# Substitutions in an antibody Fv designed against ribosomal protein eS24

The target was eS24, a protein of the small ribosomal subunit of *Methanosarcina mazei*. The modelled site covered a helix, the loop following it and the neighbouring N-terminal strand.

Target sequence: MDIKIIKDKKNPLLNRRELDFIVKYEGSTPSRNDVRNKLAAMLNAPLELLVIQRIKTEYGMQESKGYAKLYEDADRMKQVEQEYVLKRNAVPGSETEGEEA

Starting Fv: VH: QVQLQQSGPRLVRPSQTLSLTCAISGDSVSNTHNIWSWIRQSPSRGLEWLGRTYYFSRWYNDYAVSVKSRITVNPDTSRNQFTLQLNSVTPEDTALYYCARQRTSIEEGGGRAFGYWGQGTLVTVSS VL: QSALTQPASVSGSPGQSITISCTGTSSDVGYSGYVNWYQQHPDKAPKVLLYEDSKRASGVSSRFSGSKSGNTASLTISGLQAEDQADYHCSSRDSNGYDVFGGGTKLTVL

The two are predicted to dock like this:
């Protein structure tokens, strides 16, 4: 699986970077977690600050298009993102997964 | 404090596999904020990033296009180390090899650079 | 080969200021990927000087400064000292997520 960032735009009002990217792969479509984790490594970014908004597979191609958001800090992310989006993007063993108790 | 200690053979025959080890102290190879890389240096090409491994709930690898067909970088959690294997070497693979660490944590002031390096291992590929 | 272009060598006298350029493309230096600078003395591993274009690493003198404009980053060393004689490398991360380096610059202090 190979990821290419095609747009990377800073949003100072929301204290985040907004990313358009392409995922090229062979075989089955990669999971959301695999895409998030590789993208975080590409950005040298903390896993807990990266949110995958959507990934859309191109019909007939071994390629998906995605949109992600990288926040400057966790407090801002919690203010801006809806709770269900945060849960879908939770890092295994992160504070987000532990906060529901 | 974090230290990276390299080991491995310094002379390799053409067509053989170059293998190097980077032992880590003061940190864990499976730390989810760390990215572990191999970089080589030669007079003709300067510094060249080869690949990395990292643990983000499972192990991942990224490899430079120039070596992608020949390289493997493997973690070893039981020994707290990671290795480089470069197959089918030629004299053009003669270089000074480094292991290095990047972090994804903002705690160290945005340490996206290679902040810690091994001591280097000069590997000669020759008959 | 090297994705980033640096001058092969630069020189200056003690007390002078010098600038080392690092030129890439819109897919690395000109993309929002950060530029890092490393100092390397003979027989030693590289040491980070600057990260994120212009931020100094811990313990690095304020004589070292960085900037970026378009596809070119610059390292400036003011008040040159003999110990500044070393090789200097720039790096960036490209839009494919690969780390790329410049060819290196040998600084001679006269």
């Amino acid at each position: 699986m190979d990821i290419k960032i095609i747009k990377d735009k800073k949003n100072p009002l929301l204290n985040r970077r907004e990313l358009d990217f392409i995922v090229k792969y062979e075989g089955s479509t990669p999971s959301r977690n695999d895409v998030r984790n590789k993208l975080a490594a590409m950005l040298n970014a903390p896993l807990e600050l990266l949110v995958i908004q959507r990934i859309k597979t191109e019909y007939g191609m071994q390629e998906s298009k995605g949109y992600a958001k990288l926040y400057e800090d966790a407090d801002r992310m919690k203010q801006v993102e809806q709770e269900y989006v945060l849960k879908r993007n939770a890092v295994p063993g992160s504070e987000t997964e532990g906060e529901e108790a | 404090q974090v230290q990276l200690q390299q080991s491995g053979p310094r002379l390799v025959r053409p067509s053989q596999t170059l293998s190097l080890t980077c032992a880590i102290s003061g940190d864990s190879v499976s730390n989810t904020h760390n990215i572990w890389s191999w970089i080589r240096q030669s007079p003709s090409r300067g510094l060249e990033w080869l690949g990395r491994t990292y643990y983000f709930s499972r192990w991942y690898n990224d490899y430079a296009v120039s070596v992608k067909s020949r390289i493997t970088v493997n973690p070893d959690t039981s020994r707290n180390q990671f290795t480089l294997q470069l197959n089918s070497v030629t004299p053009e693979d003669t270089a000074l090899y480094y292991c290095a660490r990047q972090r994804t944590s903002i705690e160290e002031g945005g340490g996206r650079a290679f902040g810690y390096w091994g001591q280097g291992t000069l590997v000669t590929v020759s008959s | 080969q090297s994705a980033l272009t640096q001058p092969a060598s630069v020189s200056g006298s003690p007390g002078q200021s010098i600038t080392i350029s690092c030129t890439g493309t819109s897919s690395d230096v000109g993309y929002s990927g950060y530029v890092n600078w490393y100092q390397q003395h003979p027989d030693k591993a590289p040491k980070v000087l600057l990260y994120e274009d212009s931020k100094r690493a811990s313990g690095v003198s304020s004589r070292f400064s960085g900037s970026k404009s378009g596809n070119t980053a610059s390292l400036t060393i003011s008040g040159l000292q003999a110990e500044d004689q070393a090789d200097y490398h720039c790096s960036s991360r490209d839009s494919n997520g690969y780390d790329v380096f410049g060819g290196g610059t040998k600084l001679t202090v006269l």

All structures and changes in binding were predicted by computer, and none was measured experimentally. The prefixes H: and L: mark the binder's heavy and light chains, each numbered sequentially, and unprefixed residues belong to the target. Each step modified the incumbent, the best design so far.

## Step 1: H:I35L

In the H:I35L variant, predicted recognition of the target was about equal to that of the starting design. In CDR-H1, leucine rested against helix residue Ala41 as isoleucine had, suggesting that either aliphatic shape suited this small nonpolar surface. The starting design remained the incumbent.

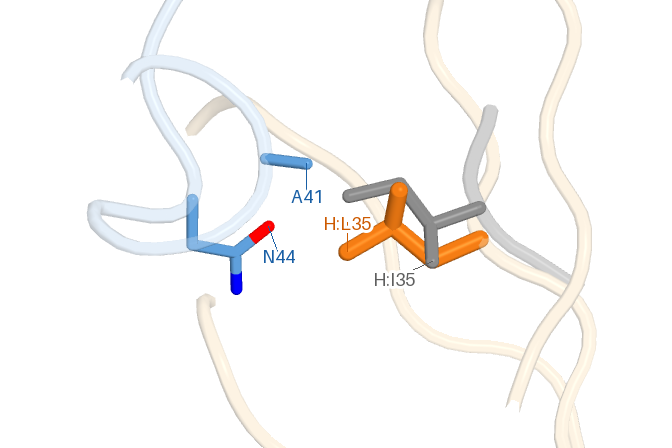
H:I35L beside target Ala41 and Asn44, with the old side chain gray, the new one orange and target residues blue. Dashes in these pictures mark polar contacts in a single prediction; a bond that most other predictions lack is treated as absent in the text.

## Step 2: H:Q102T + L:S32Y + L:S95N

With H:Q102T + L:S32Y + L:S95N in place, the incumbent was predicted to be outperformed as a binder. In CDR-L1, L:Ser32 had only grazed the target, whereas tyrosine lay against Ile5, Asp8 and Leu43 and hydrogen-bonded through its backbone to Arg17. In CDR-L3, L:Asn95 kept serine's backbone pairing with Ile5 and added packing against Lys4 and Ile5. In CDR-H3, H:Thr102 scarcely reached Asn44, like the glutamine before it.

Fuller coverage of the strand probably helped, although no substitution was isolated. All three were carried forward.

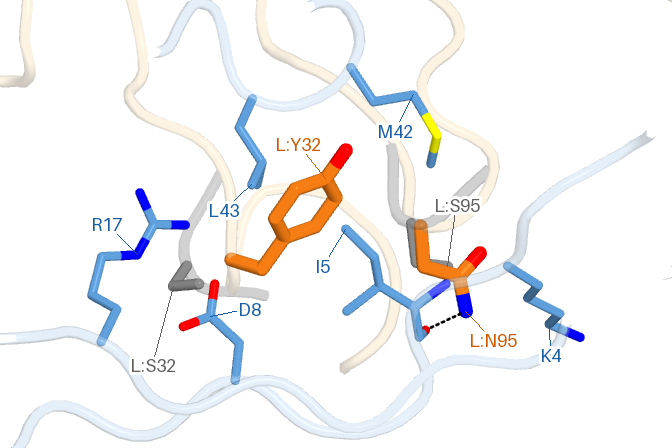
L:S95N and L:S32Y with target Lys4, Ile5, Asp8, Arg17 and Leu43.

## Step 3: H:I106R + H:G109K

The H:I106R + H:G109K variant was much like the incumbent in predicted binding. Neither CDR-H3 position had held a steady contact. H:Arg106 now reached Leu49 and Asp73, while H:Lys109 stayed unengaged. Hydrogen bonds to Asn44 were traded elsewhere in the loop, so gains and losses may have cancelled. The pair was not kept.

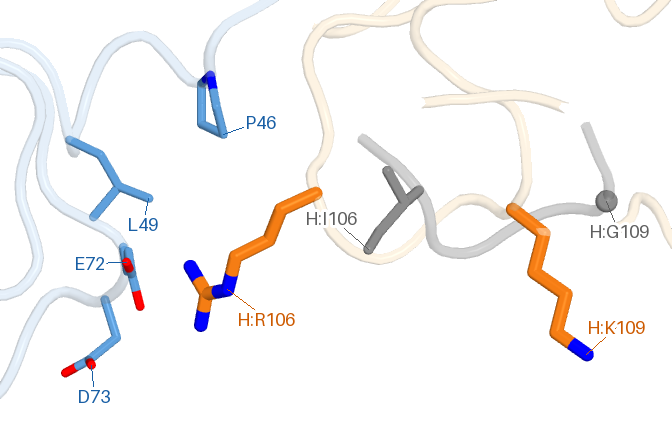
H:I106R and H:G109K with target Pro46, Leu49, Glu72 and Asp73.

## Step 4: H:R58N

In the H:R58N variant, modelled recognition roughly equalled the incumbent's. The shorter, neutral asparagine gave up a CDR-H2 salt bridge to Asp34, suggesting that this charge pair contributed little overall. H:Arg58 stayed.

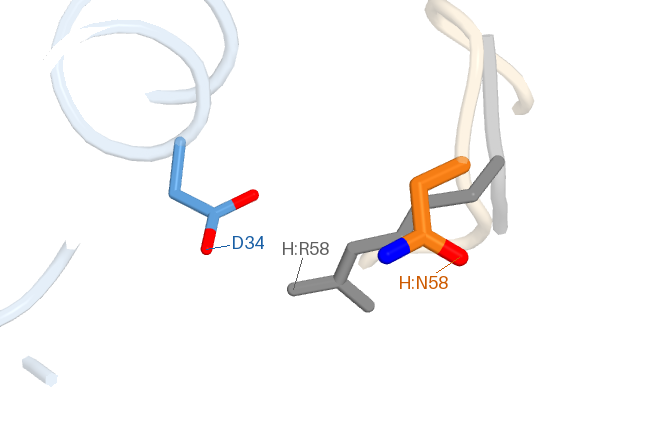
H:R58N beside target Asp34.

## Step 5: H:R103S + L:N96K

With H:R103S + L:N96K applied, the incumbent was predicted to be matched as a binder. Both positions had been marginal. H:Ser103 gained a backbone hydrogen bond to Asn44 and L:Lys96 leaned against Lys4, but H:Arg112 lost its hold on Asn44, perhaps offsetting them. Neither substitution was retained.

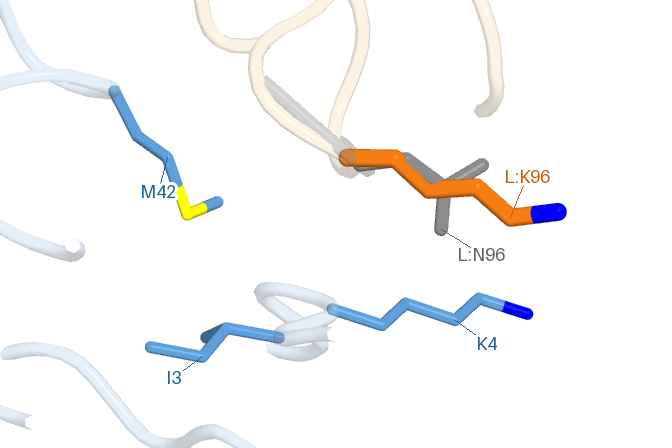
L:N96K with target Ile3, Lys4 and Met42.

## Step 6: H:F56S + H:R112Y + L:Y32S

The H:F56S + H:R112Y + L:Y32S variant was a weaker predicted binder than the incumbent. H:Phe56 in CDR-H2 had covered Asn37, Ala40, Ala41 and Leu47, while serine reached only Asn37. L:Ser32 lost the tyrosine's contacts, and H:Tyr112 touched Leu43 and Asn44 without arginine's hydrogen bonds. Lost aromatic packing was a plausible cause, but the effects could not be separated. The incumbent stood.

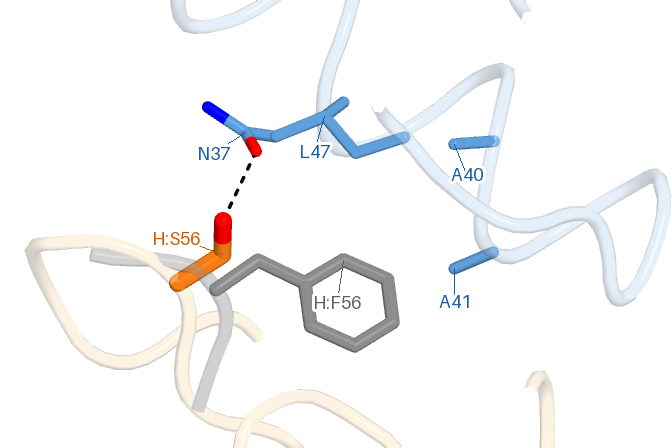
H:F56S with target Asn37, Ala40, Ala41 and Leu47.

## Step 7: H:F56Q + L:R93K + L:N95S

In the H:F56Q + L:R93K + L:N95S variant, computed recognition was level with the incumbent's. H:Gln56 left the alanines but still reached Asn37 and Leu47. L:Lys93 reproduced arginine's hydrogen bonds to Asn44 and the backbone of Ala41 and Met42, and L:Ser95 preserved the backbone pairing with Ile5. These replacements apparently conserved enough of the interface, but none was adopted.

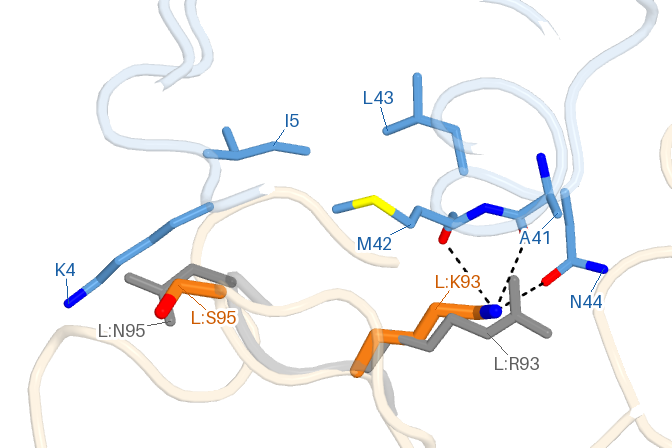
L:R93K and L:N95S with target Lys4, Ile5, Ala41, Met42 and Asn44.

## Step 8: H:S57L + H:Y60N

Against H:S57L + H:Y60N, the incumbent was predicted to remain the better binder. In CDR-H2, H:Leu57 met Asn33, Leu47 and Pro92, where serine had made little contact. H:Asn60, however, lost tyrosine's hydrogen bonds to Asp34 and Asn37 and its packing along the helix. That loss probably outweighed the added nonpolar contact, and both substitutions were dropped.

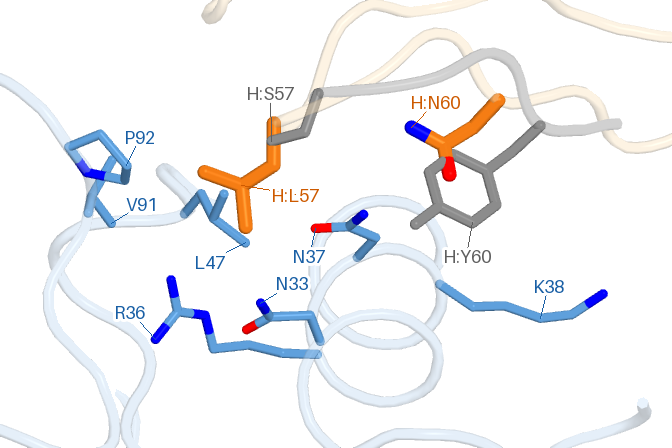
H:S57L and H:Y60N with target Asn33, Asn37, Lys38, Leu47 and Pro92.

## Step 9: H:S57N

The H:S57N variant was essentially no different from the incumbent in modelled binding. Asparagine settled against Pro92, which serine had only brushed, while H:Tyr60 lost packing with Asp34 and Lys38. The exchange appeared even, and H:Ser57 stayed.

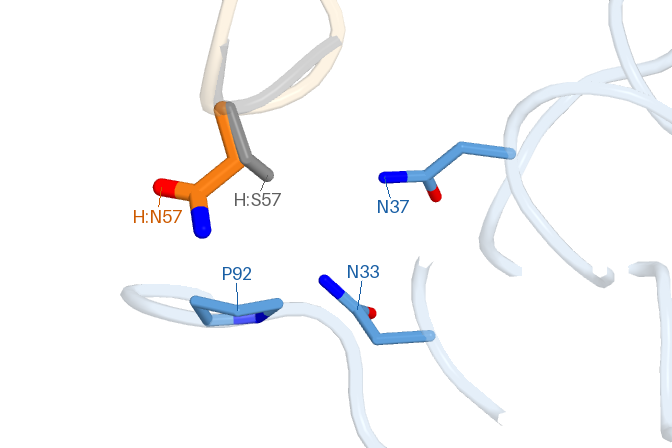
H:S57N with target Asn33, Asn37 and Pro92.

## Step 10: H:R103S + H:I106R

In the H:R103S + H:I106R variant, predicted recognition was slightly improved over the incumbent. H:Ser103 turned a glancing contact with Asn44 into a backbone hydrogen bond. Unlike isoleucine, the longer H:Arg106 reached Leu49 and hydrogen-bonded to the Glu72 backbone. Each had appeared in a neutral variant, so the small gain may have depended on the pairing. Both were carried forward.

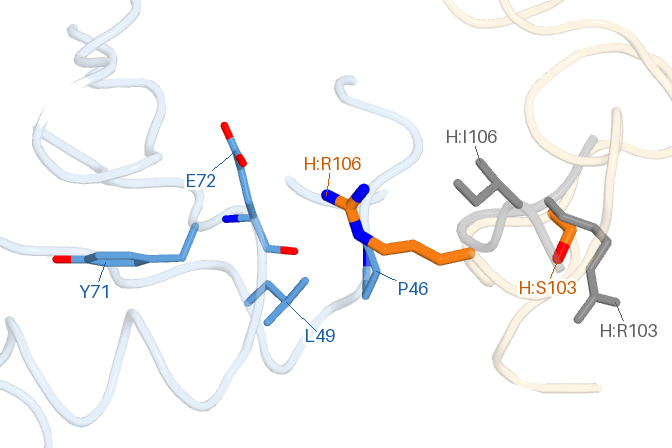
H:I106R and H:R103S with target Pro46, Leu49, Tyr71 and Glu72.

## Step 11: H:R112S

With H:R112S introduced, the incumbent was predicted to be outperformed. Serine still lay against Asn44, while the backbone hydrogen bond to that residue passed from H:Arg112 to neighbouring H:Gly111. A small, uncharged side chain may have let CDR-H3 fit the target loop more comfortably. This variant became the incumbent.

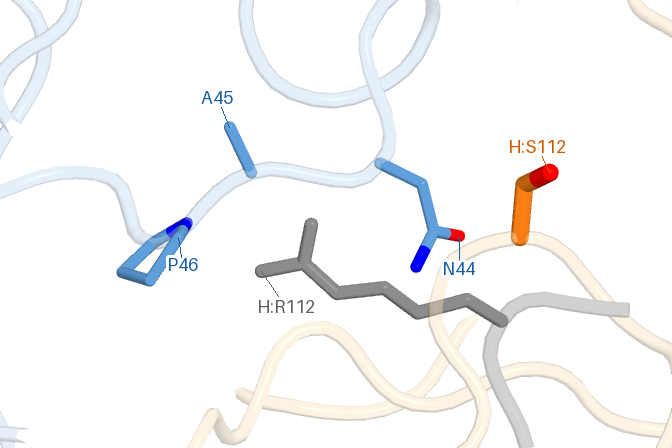
H:R112S with target Asn44, Ala45 and Pro46.

## Step 12: H:R106I + L:N95S

The H:R106I + L:N95S variant was comparable to the incumbent in predicted binding. H:Ile106 kept contact with Pro46 and exchanged the Glu72 hydrogen bond for packing against Glu48 and Leu49. L:Ser95 lost packing with Ile5 but retained the backbone pairing. Both positions seemed tolerant, and the incumbent was unchanged.

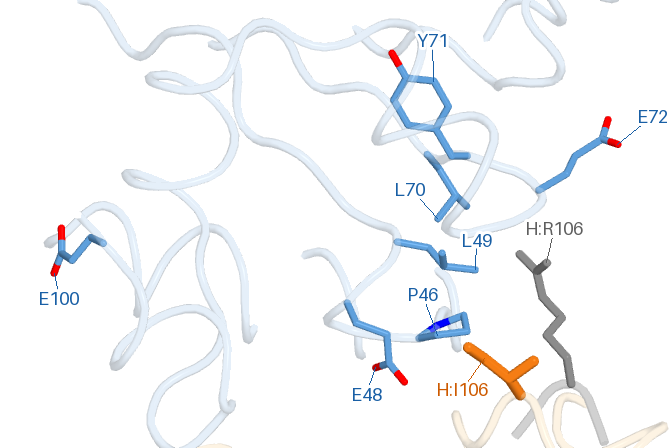
H:R106I with target Pro46, Glu48, Leu49 and Glu72.

## Step 13: H:R106I + L:D99Y

In the H:R106I + L:D99Y variant, computed recognition was poorer than in the incumbent. H:Ile106 behaved as in step 12, which cast suspicion on the CDR-L3 substitution. L:Asp99 had no stable target contact and tyrosine only skimmed Asn44, but L:Arg93 lost its hydrogen bond to Ala41. The added bulk or missing charge may have acted indirectly. The pair was discarded.

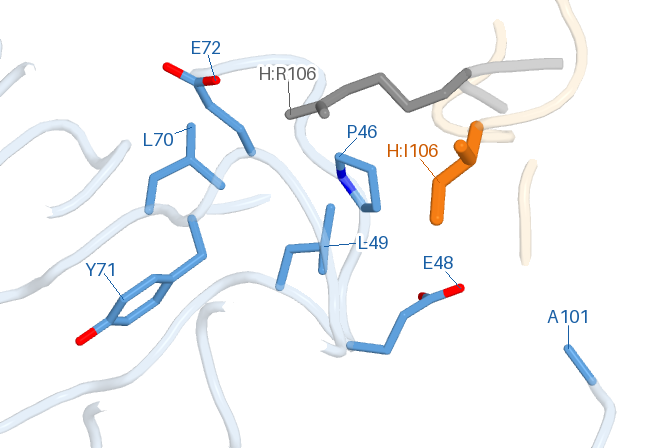
H:R106I among target Pro46, Glu48, Leu49, Leu70, Tyr71 and Glu72.

## Step 14: H:T104F + L:R93K

Against H:T104F + L:R93K, the incumbent was predicted to be by far the better binder. H:Thr104 in CDR-H3 had touched Asn44 and Ala45. Phenylalanine also spread onto Ala40 and Ala41, and H:Phe56 lost both alanines. L:Lys93 lacked arginine's hydrogen bond to Met42. Since that lysine had been tolerated in step 7, crowding by the new ring was the likelier cause, though it was not tested alone. Neither substitution was kept.

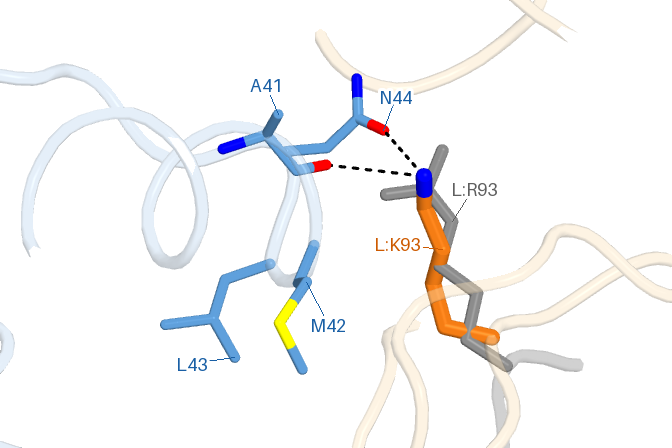
L:R93K with target Ala41, Met42, Leu43 and Asn44.

## Step 15: H:R52Y

The H:R52Y variant was a weaker predicted binder than the incumbent. Arginine and tyrosine alike only grazed Ala41 and Met42, so direct contacts did not explain the result. H:Phe56 lost Ala40 and H:Asn61 lost its hydrogen bond to Lys38, possibly reflecting a shift in CDR-H2. H:Arg52 was retained.

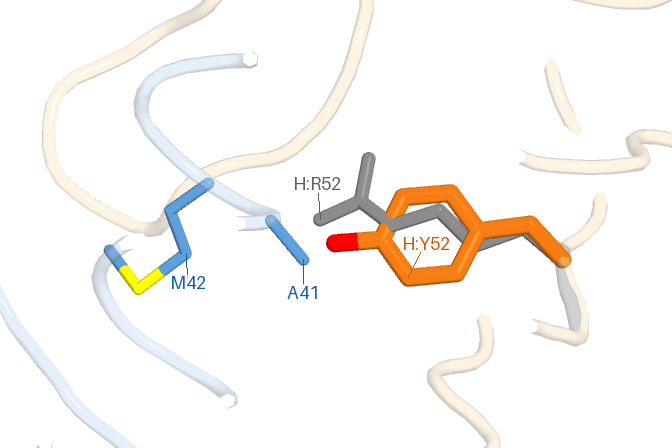
H:R52Y with target Ala41 and Met42.

## The resulting design

The best design was the step 11 variant, carrying H:Q102T + H:R103S + H:I106R + H:R112S + L:S32Y + L:S95N. It ranked far above the start in predicted binding, with a confidently modelled interface.

Final Fv: VH: QVQLQQSGPRLVRPSQTLSLTCAISGDSVSNTHNIWSWIRQSPSRGLEWLGRTYYFSRWYNDYAVSVKSRITVNPDTSRNQFTLQLNSVTPEDTALYYCARTSTSREEGGGSAFGYWGQGTLVTVSS VL: QSALTQPASVSGSPGQSITISCTGTSSDVGYYGYVNWYQQHPDKAPKVLLYEDSKRASGVSSRFSGSKSGNTASLTISGLQAEDQADYHCSSRDNNGYDVFGGGTKLTVL

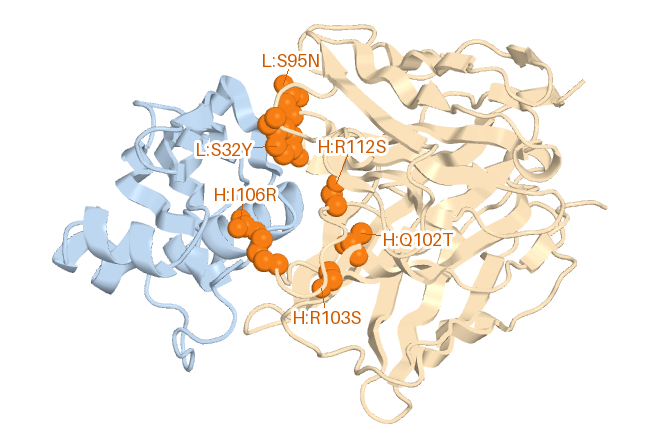
The whole final complex, with the target pale blue, the binder pale orange and side chains that differ from the start as orange spheres.

## What the predictions favored

Along the target helix, the predictions favored side chains with reach: a tyrosine at H:60 to hydrogen-bond with Asp34 and Asn37, and a residue at H:56 spanning Asn37 and Leu47, which phenylalanine or glutamine could do. At the helix end, a long hydrogen-bond donor at L:93 met the backbone of Ala41 and Met42. Along the strand, the preferred designs combined an aromatic L:Tyr32 with backbone pairing from L:95, where asparagine or serine served.

Around Asn44, the predictions favored small polar CDR-H3 residues, most clearly H:Ser112, accompanied by H:Thr102, H:Ser103 and H:Thr104. Positions H:35, H:57, H:58 and H:106 allowed some variation.

Tyrosine at H:52 was disfavored. On the less certain evidence of combined substitutions, so were bulky rings at H:104 or L:99 and short replacements for the aromatics at H:56, H:60 and L:32.